Biochemist: The target is a universal stress protein from Clostridia, possibly one domain of a longer protein. Its sequence is: MYRKIMVAYDGSPYSNKALSVGMELARCCGCELHAVAVVNLPDYAGTVAEVDDMVTRAREFYEKKLGDAVSRAAGKNVKLTTHLIFGHVGETIVRFARENNFDLIVVGTHGWSAIQKLVMGSVSSYVIRHAACDVLVAKGRED
The binder is an 88-residue miniprotein, and the starting design reads: MTEEERRAIEERAAAIMREVLRELGFDPARFEVGADAEPLDPDGRSYRLRVALRSRDGTISIYLQSDGPPLRAKARRFLRENEPVLRR

Backbone model:
Amino acid sequence: MYRKIMVAYDGSPYSNKALSVGMELARCCGCELHAVAVVNLPDYAGTVAEVDDMVTRAREFYEKKLGDAVSRAAGKNVKLTTHLIFGHVGETIVRFARENNFDLIVVGTHGWSAIQKLVMGSVSSYVIRHAACDVLVAKGRED
Amino acid sequence: MTEEERRAIEERAAAIMREVLRELGFDPARFEVGADAEPLDPDGRSYRLRVALRSRDGTISIYLQSDGPPLRAKARRFLRENEPVLRR
């Protein structure tokens, strides 16, 4: 029985579908459900003020998206624990899952930067290749 | 590990998953099964096995990750744990 399930979440319609699937599993098995947003800031070497502004804006955006996810889960009577982490997205997802003993990573096919001709985005492809636990890919969109 | 050895490992893993699908009462016509064996060392003595189970309606793909035996027992656990999303 899965005990800890992680959803890679960026607030995109694809990750909302992934969250919906993760909630379905959590409702059925009574396991912990976590949503993880990873923010990759560019390697731009601007001023301290410019970097601080980028961090603040990114944090506000993803904190709002994670708050929306908590509301969705509450509407389904599912407890959702959220995490906001800065780092390389695929790497951070895989590392966080390993370090915290997650049994399943749930991803969508794409994120905010969907490339229409690709079947699957680079983050989901990375997670499938490098995760040590099971991976579920949910296809589709949910607004 | 030779390409022939890699392919044989992958084909056997997929076959095991299909057998377990039938054993547990899943409709095998609803799923595609594939496997990928990735060497973890230069000698190919250890490898990561990913067994993909893709619903034919295209809504879900699930990957069993394994780096050791026994694959059949892992496949049974995998299918039972994902039953809520595989049978909808």
How does it sit on the target?

Structural biologist: Keep in mind that everything here, structures and outcomes alike, comes from computation and not from the bench. In the model, the binder's third strand runs beside a target strand, with backbone hydrogen bonds linking Thr59 to the target's Lys139, Ser61 to Val137 and Tyr63 to Val135. Binder residues Ile60 and Ile62 rest on the target's Leu136. Next to that strand, Arg48 and Arg50 on strand 2 reach the backbone of the target's Arg129, and Glu38 forms a salt bridge with the same residue. The binder's second helix covers the rest: Phe78 lies against Asp134, Glu81 and Asn82 meet Met1 and Tyr2, and Pro84 and Val85 lean on a greasy patch around Leu25 and Cys28. At the end of the chain, Arg88 pairs with Glu24. This design is the first reference.

Biochemist: Start with that greasy patch. Val85 to His, on helix 2, where Val85 touches the target's Leu25. What happens?

Structural biologist: The variant scores far below the reference, which stays as it was. The model no longer places His85 reliably against the target, so there are no new contacts to read. A likely reason is that a polar ring is a poor match for Leu25, which offers only hydrocarbon.

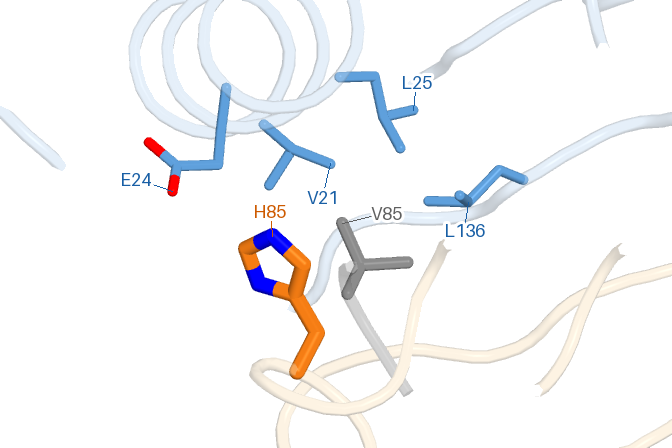
Val85 to His, with the old side chain in gray, the new one in orange and the target's Val21, Glu24, Leu25 and Leu136 in blue. Here and below, any dashes link polar atoms that lie close in one sampled model; a bond that most other predictions lack is treated as absent in the text.

Biochemist: Now strand 3. Ile60 to Phe, where Ile60 rests on the target's Leu136. Does the larger side chain matter?

Structural biologist: Hardly at all: predicted affinity is about level with the reference, and the change is not adopted. Phe60 makes only slight contact with the target's Val137 and Lys139, while the binder's Val85 now reaches Leu136. Perhaps one greasy contact stands in for the other.

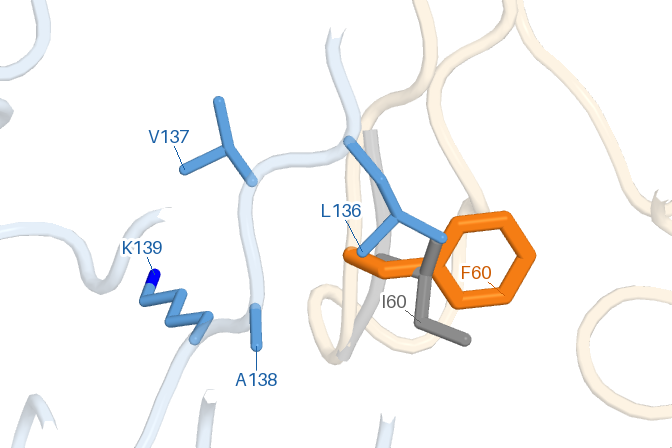
Ile60 to Phe, beside the target's Leu136, Val137, Ala138 and Lys139.

Biochemist: Further along the strand comes Gln65 to Met. Gln65's side chain hydrogen-bonds to the backbone of the target's Ile128 and lies against Ala132 and Cys133, and its own backbone bonds to Asp134.

Structural biologist: The two are predicted to bind about equally well, so Gln65 stays. Met65 keeps the backbone bond to Asp134 and touches Ile128, Cys133 and Val135. It gives up the side-chain hydrogen bond but gains greasy contact, and those two effects may roughly cancel.

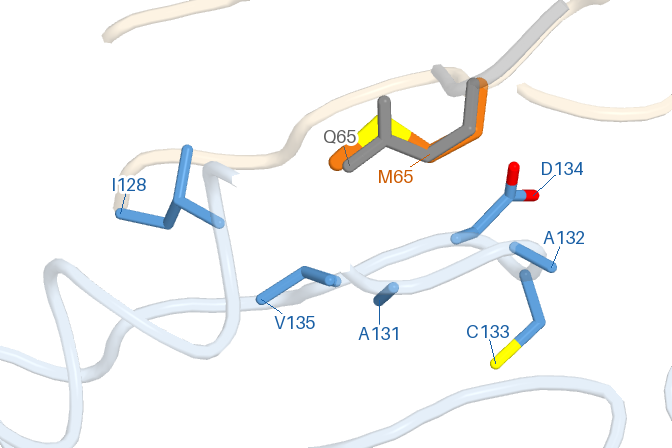
Gln65 to Met, with the target's Ile128, Ala131, Ala132, Cys133, Asp134 and Val135.

Biochemist: Back to helix 2 for Asn82 to Tyr. Asn82 hydrogen-bonds to the target's Tyr2 and packs against it.

Structural biologist: This variant is a poorer predicted binder, and the reference holds. Tyr82 still packs on Tyr2 and stretches to Leu25 and Cys29, but the hydrogen bond to Tyr2 is gone. The surroundings shift too: Lys74 gains a salt bridge with Asp134, while Phe78 loses its contact there and Gln65 loses its bond to Ile128. The added bulk probably costs more in displaced neighbors than it earns.

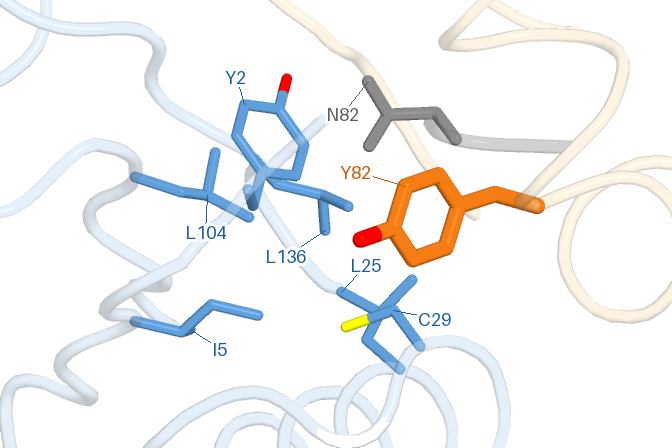
Asn82 to Tyr, near the target's Tyr2, Ile5, Leu25, Cys29, Leu104 and Leu136.

Biochemist: Two positions on is Pro84 to Leu. Pro84 packs on the target's Leu25 and Cys28. Leucine is greasy as well, so is the swap harmless?

Structural biologist: Not by the prediction, which has the modelled interface deteriorate. Pro84 is kept. Leu84 touches Cys28 but no longer Leu25, so being greasy is apparently not enough here; the shape of the side chain seems to count as well.

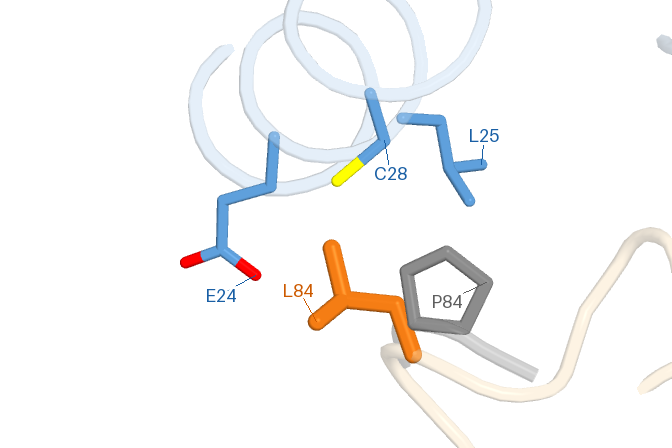
Pro84 to Leu, facing the target's Glu24, Leu25 and Cys28.

Biochemist: Position 65 again, this time Gln65 to Thr. The old contacts are the ones you gave: the side-chain bond to Ile128's backbone, packing on Ala132 and Cys133, and the backbone bond to Asp134.

Structural biologist: Here predicted affinity is higher, and Thr65 goes into the reference. It still packs on Ala132 and Cys133 and keeps the backbone bond to Asp134, while its side chain now hydrogen-bonds to the backbone of Cys133. Nearby, Arg48 touches Ala132, Arg50 bonds to the backbone of Ala131, and Glu81 is no longer close to the like-charged Asp134. A compact side chain that can still hydrogen-bond seems to suit this tight stretch.

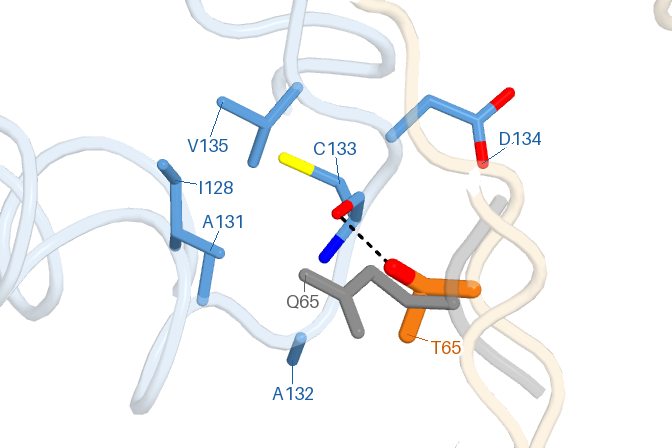
Gln65 to Thr, with the target's Ile128, Ala131, Ala132, Cys133, Asp134 and Val135.

Biochemist: With Thr65 in place, consider Phe78 to Val on helix 2. Phe78 packs against the target's Asp134.

Structural biologist: The change is predicted to weaken binding severely, so Phe78 remains. Val78 has no dependable position at the interface. Valine is much smaller than phenylalanine and probably leaves space unfilled, though a single contact with Asp134 hardly accounts for so large a drop.

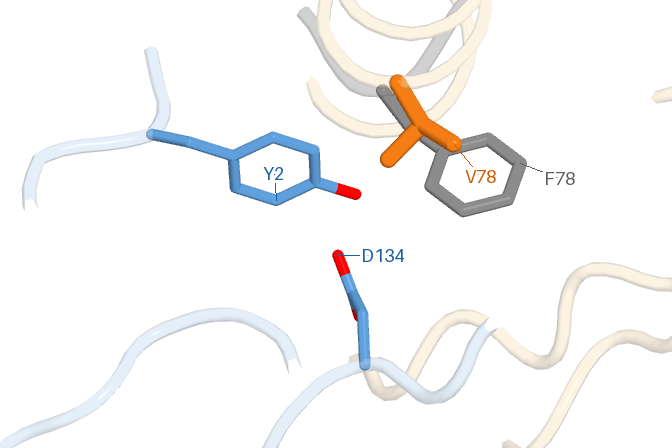
Phe78 to Val, near the target's Tyr2 and Asp134.

Biochemist: Its neighbor is next, Arg77 to Met. Arg77 only grazes the target's Met1.

Structural biologist: Even so, the variant falls far below the reference and is dropped. Met77 grazes Met1 just as the arginine did. Elsewhere, Glu81 comes close to Asp134 again, negative beside negative, and Arg48 loses Ala132. One plausible reading is that this acidic corner needs the positive charge that methionine lacks.

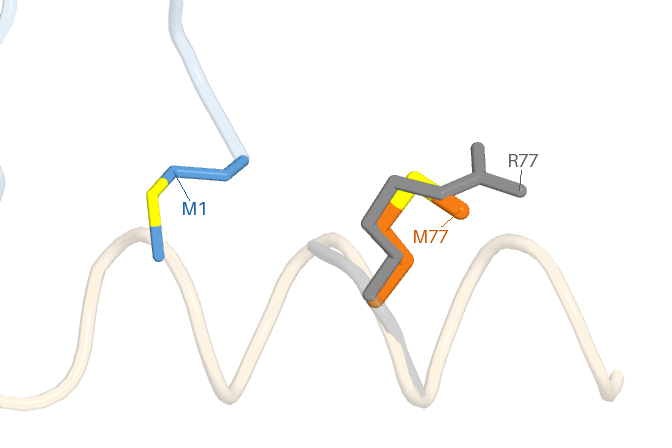
Arg77 to Met, beside the target's Met1.

Biochemist: What about a residue away from the interface? Leu53 to Ala, on strand 2, where Leu53 has no steady contact with the target.

Structural biologist: The modelled interface deteriorates badly, and Leu53 stays. Ala53 has no reliable placement either. Contacts with the target can't explain this. Leu53 may instead help hold the binder's own fold together, but the model doesn't show that directly.

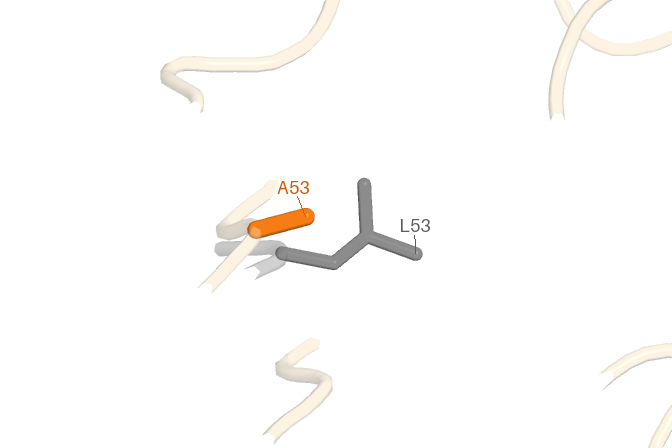
Leu53 to Ala, with the variant laid onto the earlier design's pose and no target residue close enough to be drawn.

Biochemist: Tyr63 to Leu, then, in the middle of strand 3. Tyr63 packs on the target's Ile128, Val135 and Val137, and its backbone pairs with Val135.

Structural biologist: That is a much poorer predicted binder, and the reference is unchanged. Leu63 can't be placed with any confidence. Leucine is greasy but smaller and not aromatic, so it probably can't cover all three of those target side chains.

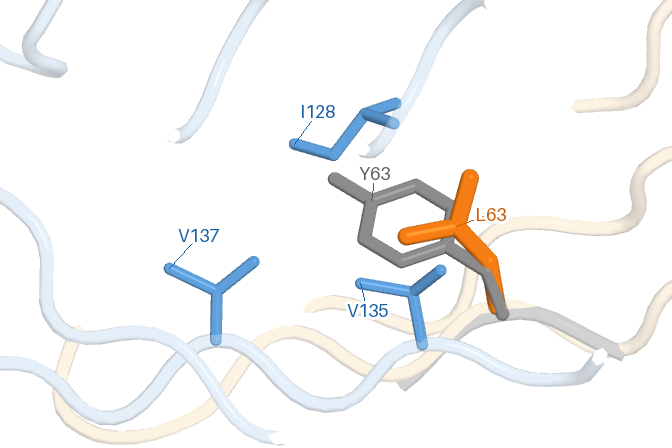
Tyr63 to Leu, with the target's Ile128, Val135 and Val137.

Biochemist: On strand 2, Arg50 to Trp. Arg50's side chain hydrogen-bonds to the backbone of the target's Ile128 and Ala131 and packs on Ile128.

Structural biologist: Predicted affinity is far lower, and Arg50 is retained. The model gives Trp50 no trustworthy contacts. Tryptophan has plenty of surface for Ile128 but carries no charge and has far less capacity for hydrogen bonds, which may be what this backbone-rich spot calls for.

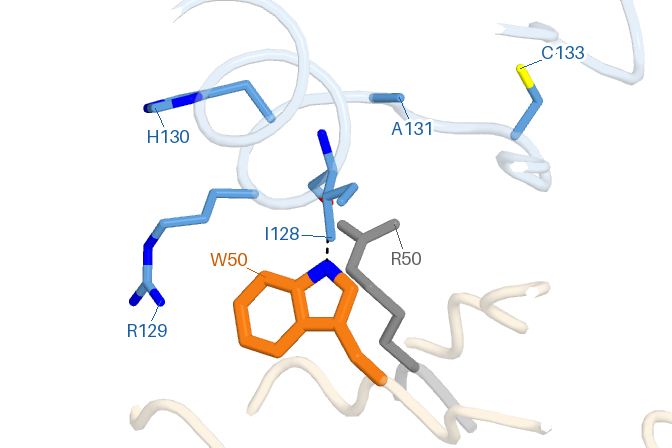
Arg50 to Trp, near the target's Ile128, Arg129, His130, Ala131 and Cys133.

Biochemist: And the same residue cut short, Arg50 to Ala, with the same contacts at stake?

Structural biologist: This one also scores far below the reference, and again nothing carries over. Ala50 has no reliable pose. Its side chain can't hydrogen-bond at all, which fits the idea that Arg50's polar reach matters more than bulk alone.

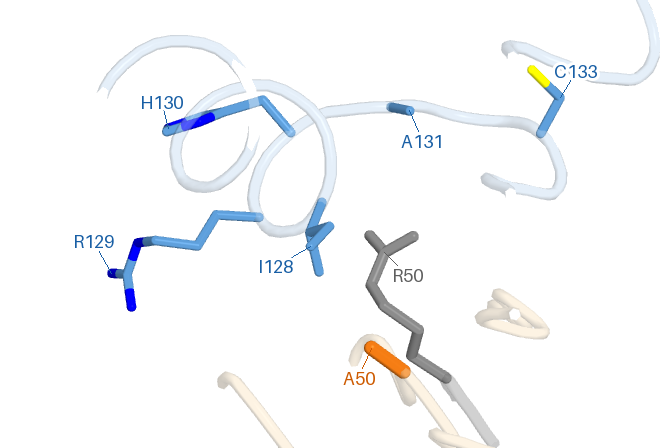
Arg50 to Ala, with the target's Ile128, Arg129, His130, Ala131 and Cys133.

Biochemist: Return to the patch on helix 2 with Pro84 to Val. The proline still packs on the target's Leu25 and Cys28.

Structural biologist: Val84 is predicted to strengthen binding, and it joins the reference beside Thr65. It touches the same two residues, Leu25 and Cys28, so the contacts don't explain the gain. Valine may simply sit more comfortably than proline within a helix, but that is a guess.

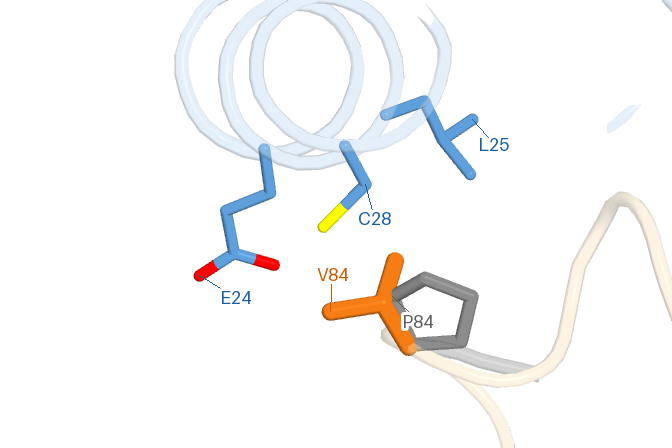
Pro84 to Val, facing the target's Glu24, Leu25 and Cys28.

Biochemist: Ile60 to Ala now, with Ile60 still resting on the target's Leu136.

Structural biologist: The variant scores below the reference, so Ile60 stays. Ala60 scarcely meets Val137. Val85 picks up Leu136, but the backbone bond between Thr59 and Lys139 disappears. Alanine is probably too small to fill the place of isoleucine.

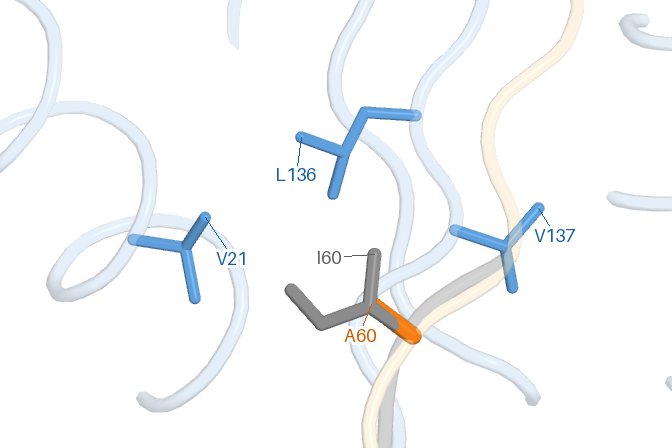
Ile60 to Ala, near the target's Val21, Leu136 and Val137.

Biochemist: Glu81 to Tyr, on helix 2. Glu81's side chain bonds to the backbone of the target's Met1 and Tyr2 and packs on both.

Structural biologist: This is a better predicted binder, and Tyr81 enters the reference along with Thr65 and Val84. It keeps the bond to Met1's backbone and the packing on both residues, giving up only the bond to Tyr2's backbone. An aromatic ring is likely a better partner than a charged group for the side chains of Met1 and Tyr2.

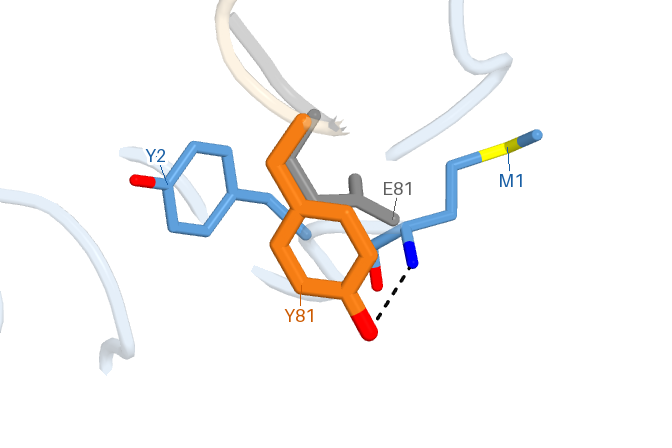
Glu81 to Tyr, against the target's Met1 and Tyr2.

Biochemist: Arg77 to Tyr, in that updated reference. What does Arg77 touch now?

Structural biologist: It forms a salt bridge with the target's Asp134. With tyrosine there, the modelled interface is far worse, and the arginine is kept. Tyr77 makes no steady contact with the target, although Ile60 gains Val21. Losing the positive charge opposite Asp134 is the likeliest cause, and it fits the methionine result as well.

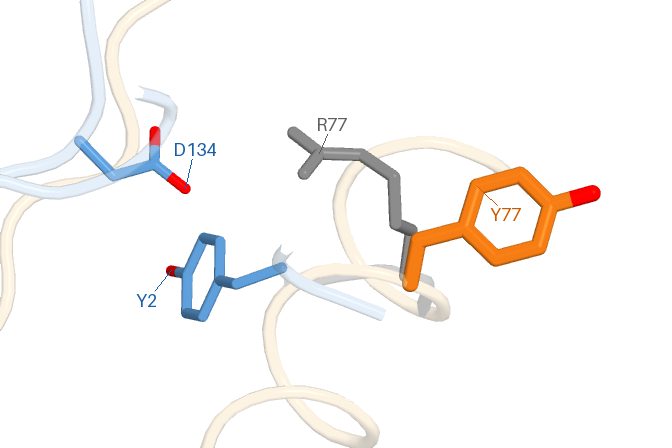
Arg77 to Tyr, near the target's Tyr2 and Asp134.

Biochemist: Thr65 to Ala would test that threonine. It packs on the target's Ala132 and Cys133, its side chain bonds to Cys133's backbone, and its own backbone bonds to Asp134.

Structural biologist: The change is predicted to weaken binding, so Thr65 remains. Ala65 keeps Cys133 and the backbone bond to Asp134 but loses Ala132 and the side-chain hydrogen bond, and Arg48 lets go of Ala132 too. That suggests the threonine's hydroxyl is useful here.

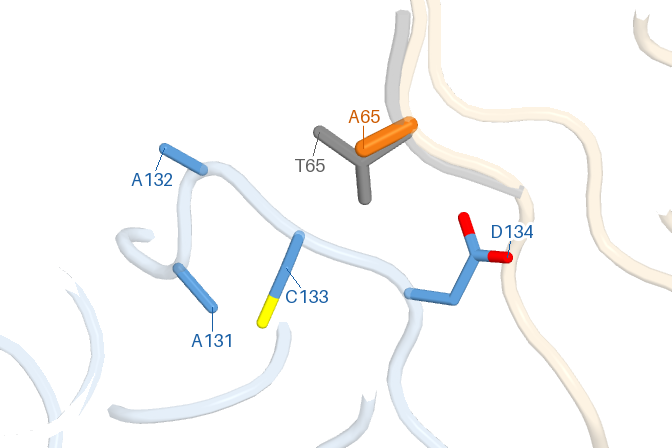
Thr65 to Ala, with the target's Ala131, Ala132, Cys133 and Asp134.

Biochemist: Asn82 to Phe, where Asn82 still hydrogen-bonds to the target's Tyr2 and packs on it?

Structural biologist: Predicted affinity drops a long way, and Asn82 stays. Phe82 packs on Tyr2, Leu25, Leu104 and Leu136, which looks generous. Yet the bond to Tyr2 is lost, Tyr81 no longer bonds to Met1, and Val84 and Val85 both come away from Leu25. As with tyrosine, a large ring seems to crowd out its neighbors.

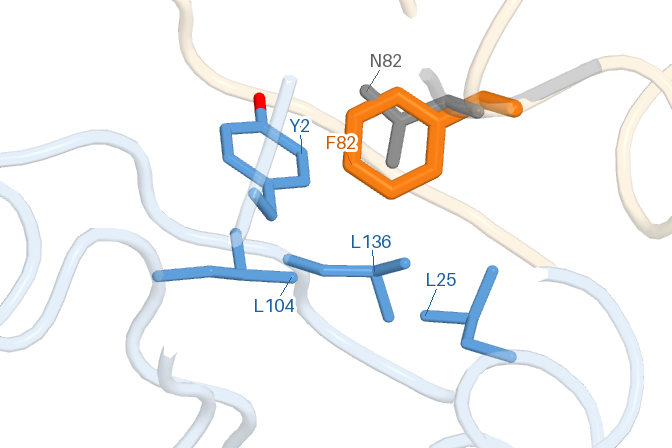
Asn82 to Phe, near the target's Tyr2, Leu25, Leu104 and Leu136.

Biochemist: And Val84 to Arg, with Val84 packing on the target's Glu24, Leu25 and Cys28?

Structural biologist: It is a poorer predicted binder, and the reference stands. Arg84 holds on to Cys28 but loses Glu24 and Leu25, and it lies close to the target's Arg27. Two positive charges side by side probably repel.

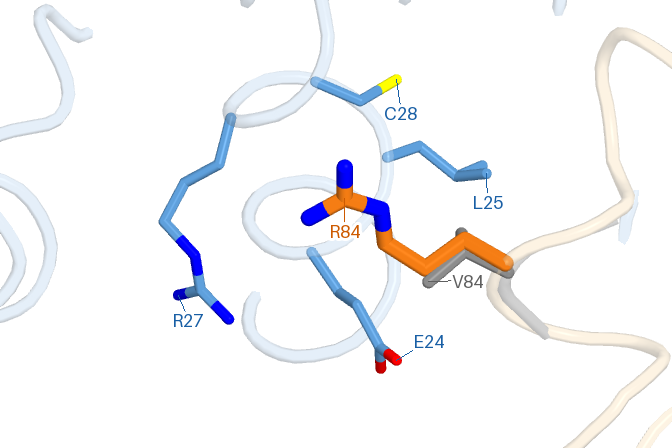
Val84 to Arg, with the target's Glu24, Leu25, Arg27 and Cys28.

Biochemist: So which design finishes best?

Structural biologist: The one carrying Gln65 to Thr, Pro84 to Val and Glu81 to Tyr. It is predicted to bind far better than the starting design, with a confidently modelled interface. Its sequence is: MTEEERRAIEERAAAIMREVLRELGFDPARFEVGADAEPLDPDGRSYRLRVALRSRDGTISIYLTSDGPPLRAKARRFLRYNEVVLRR

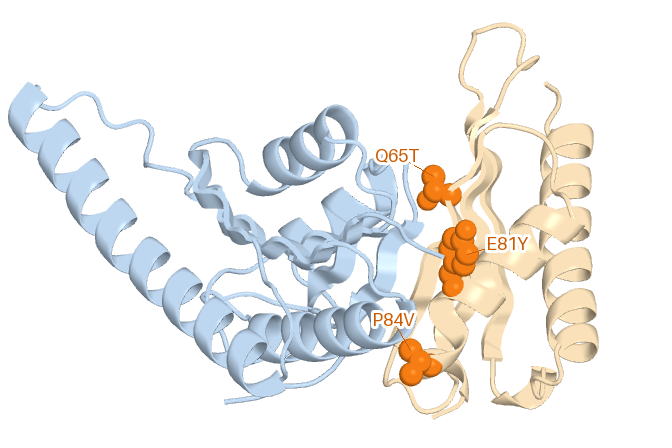
The whole final complex, with the target in pale blue, the binder in pale orange and the side chains that differ from the start as orange spheres.

Biochemist: What does this target want from a binder, then?

Structural biologist: The predictions favor a strand laid along the target's 135 to 139 stretch, with a large aromatic such as Tyr63 over Ile128, Val135 and Val137. Position 60 accepts isoleucine or phenylalanine but suffers with alanine. At 65, a small side chain that can hydrogen-bond does best: threonine is ahead of glutamine, methionine merely equals glutamine, and alanine falls behind threonine.

Arginine is favored at 50, near the backbone of the 128 to 131 stretch, and at 77, near Asp134; no replacement tried at either comes close. On the helix, keep Phe78, put tyrosine at 81 against Met1 and Tyr2, and leave Asn82 to bond with Tyr2, since big rings at 82 disturb what surrounds them. Around Leu25 and Cys28, valine suits both 84 and 85. Leucine at 84 does worse than proline, and arginine there or histidine at 85 brings polarity or charge where it isn't welcome.

Finally, avoid trimming Leu53, even though it doesn't touch the target. Why valine beats proline at 84 and why Leu53 matters so much are still open questions, and whether any of these designs truly binds is unknown.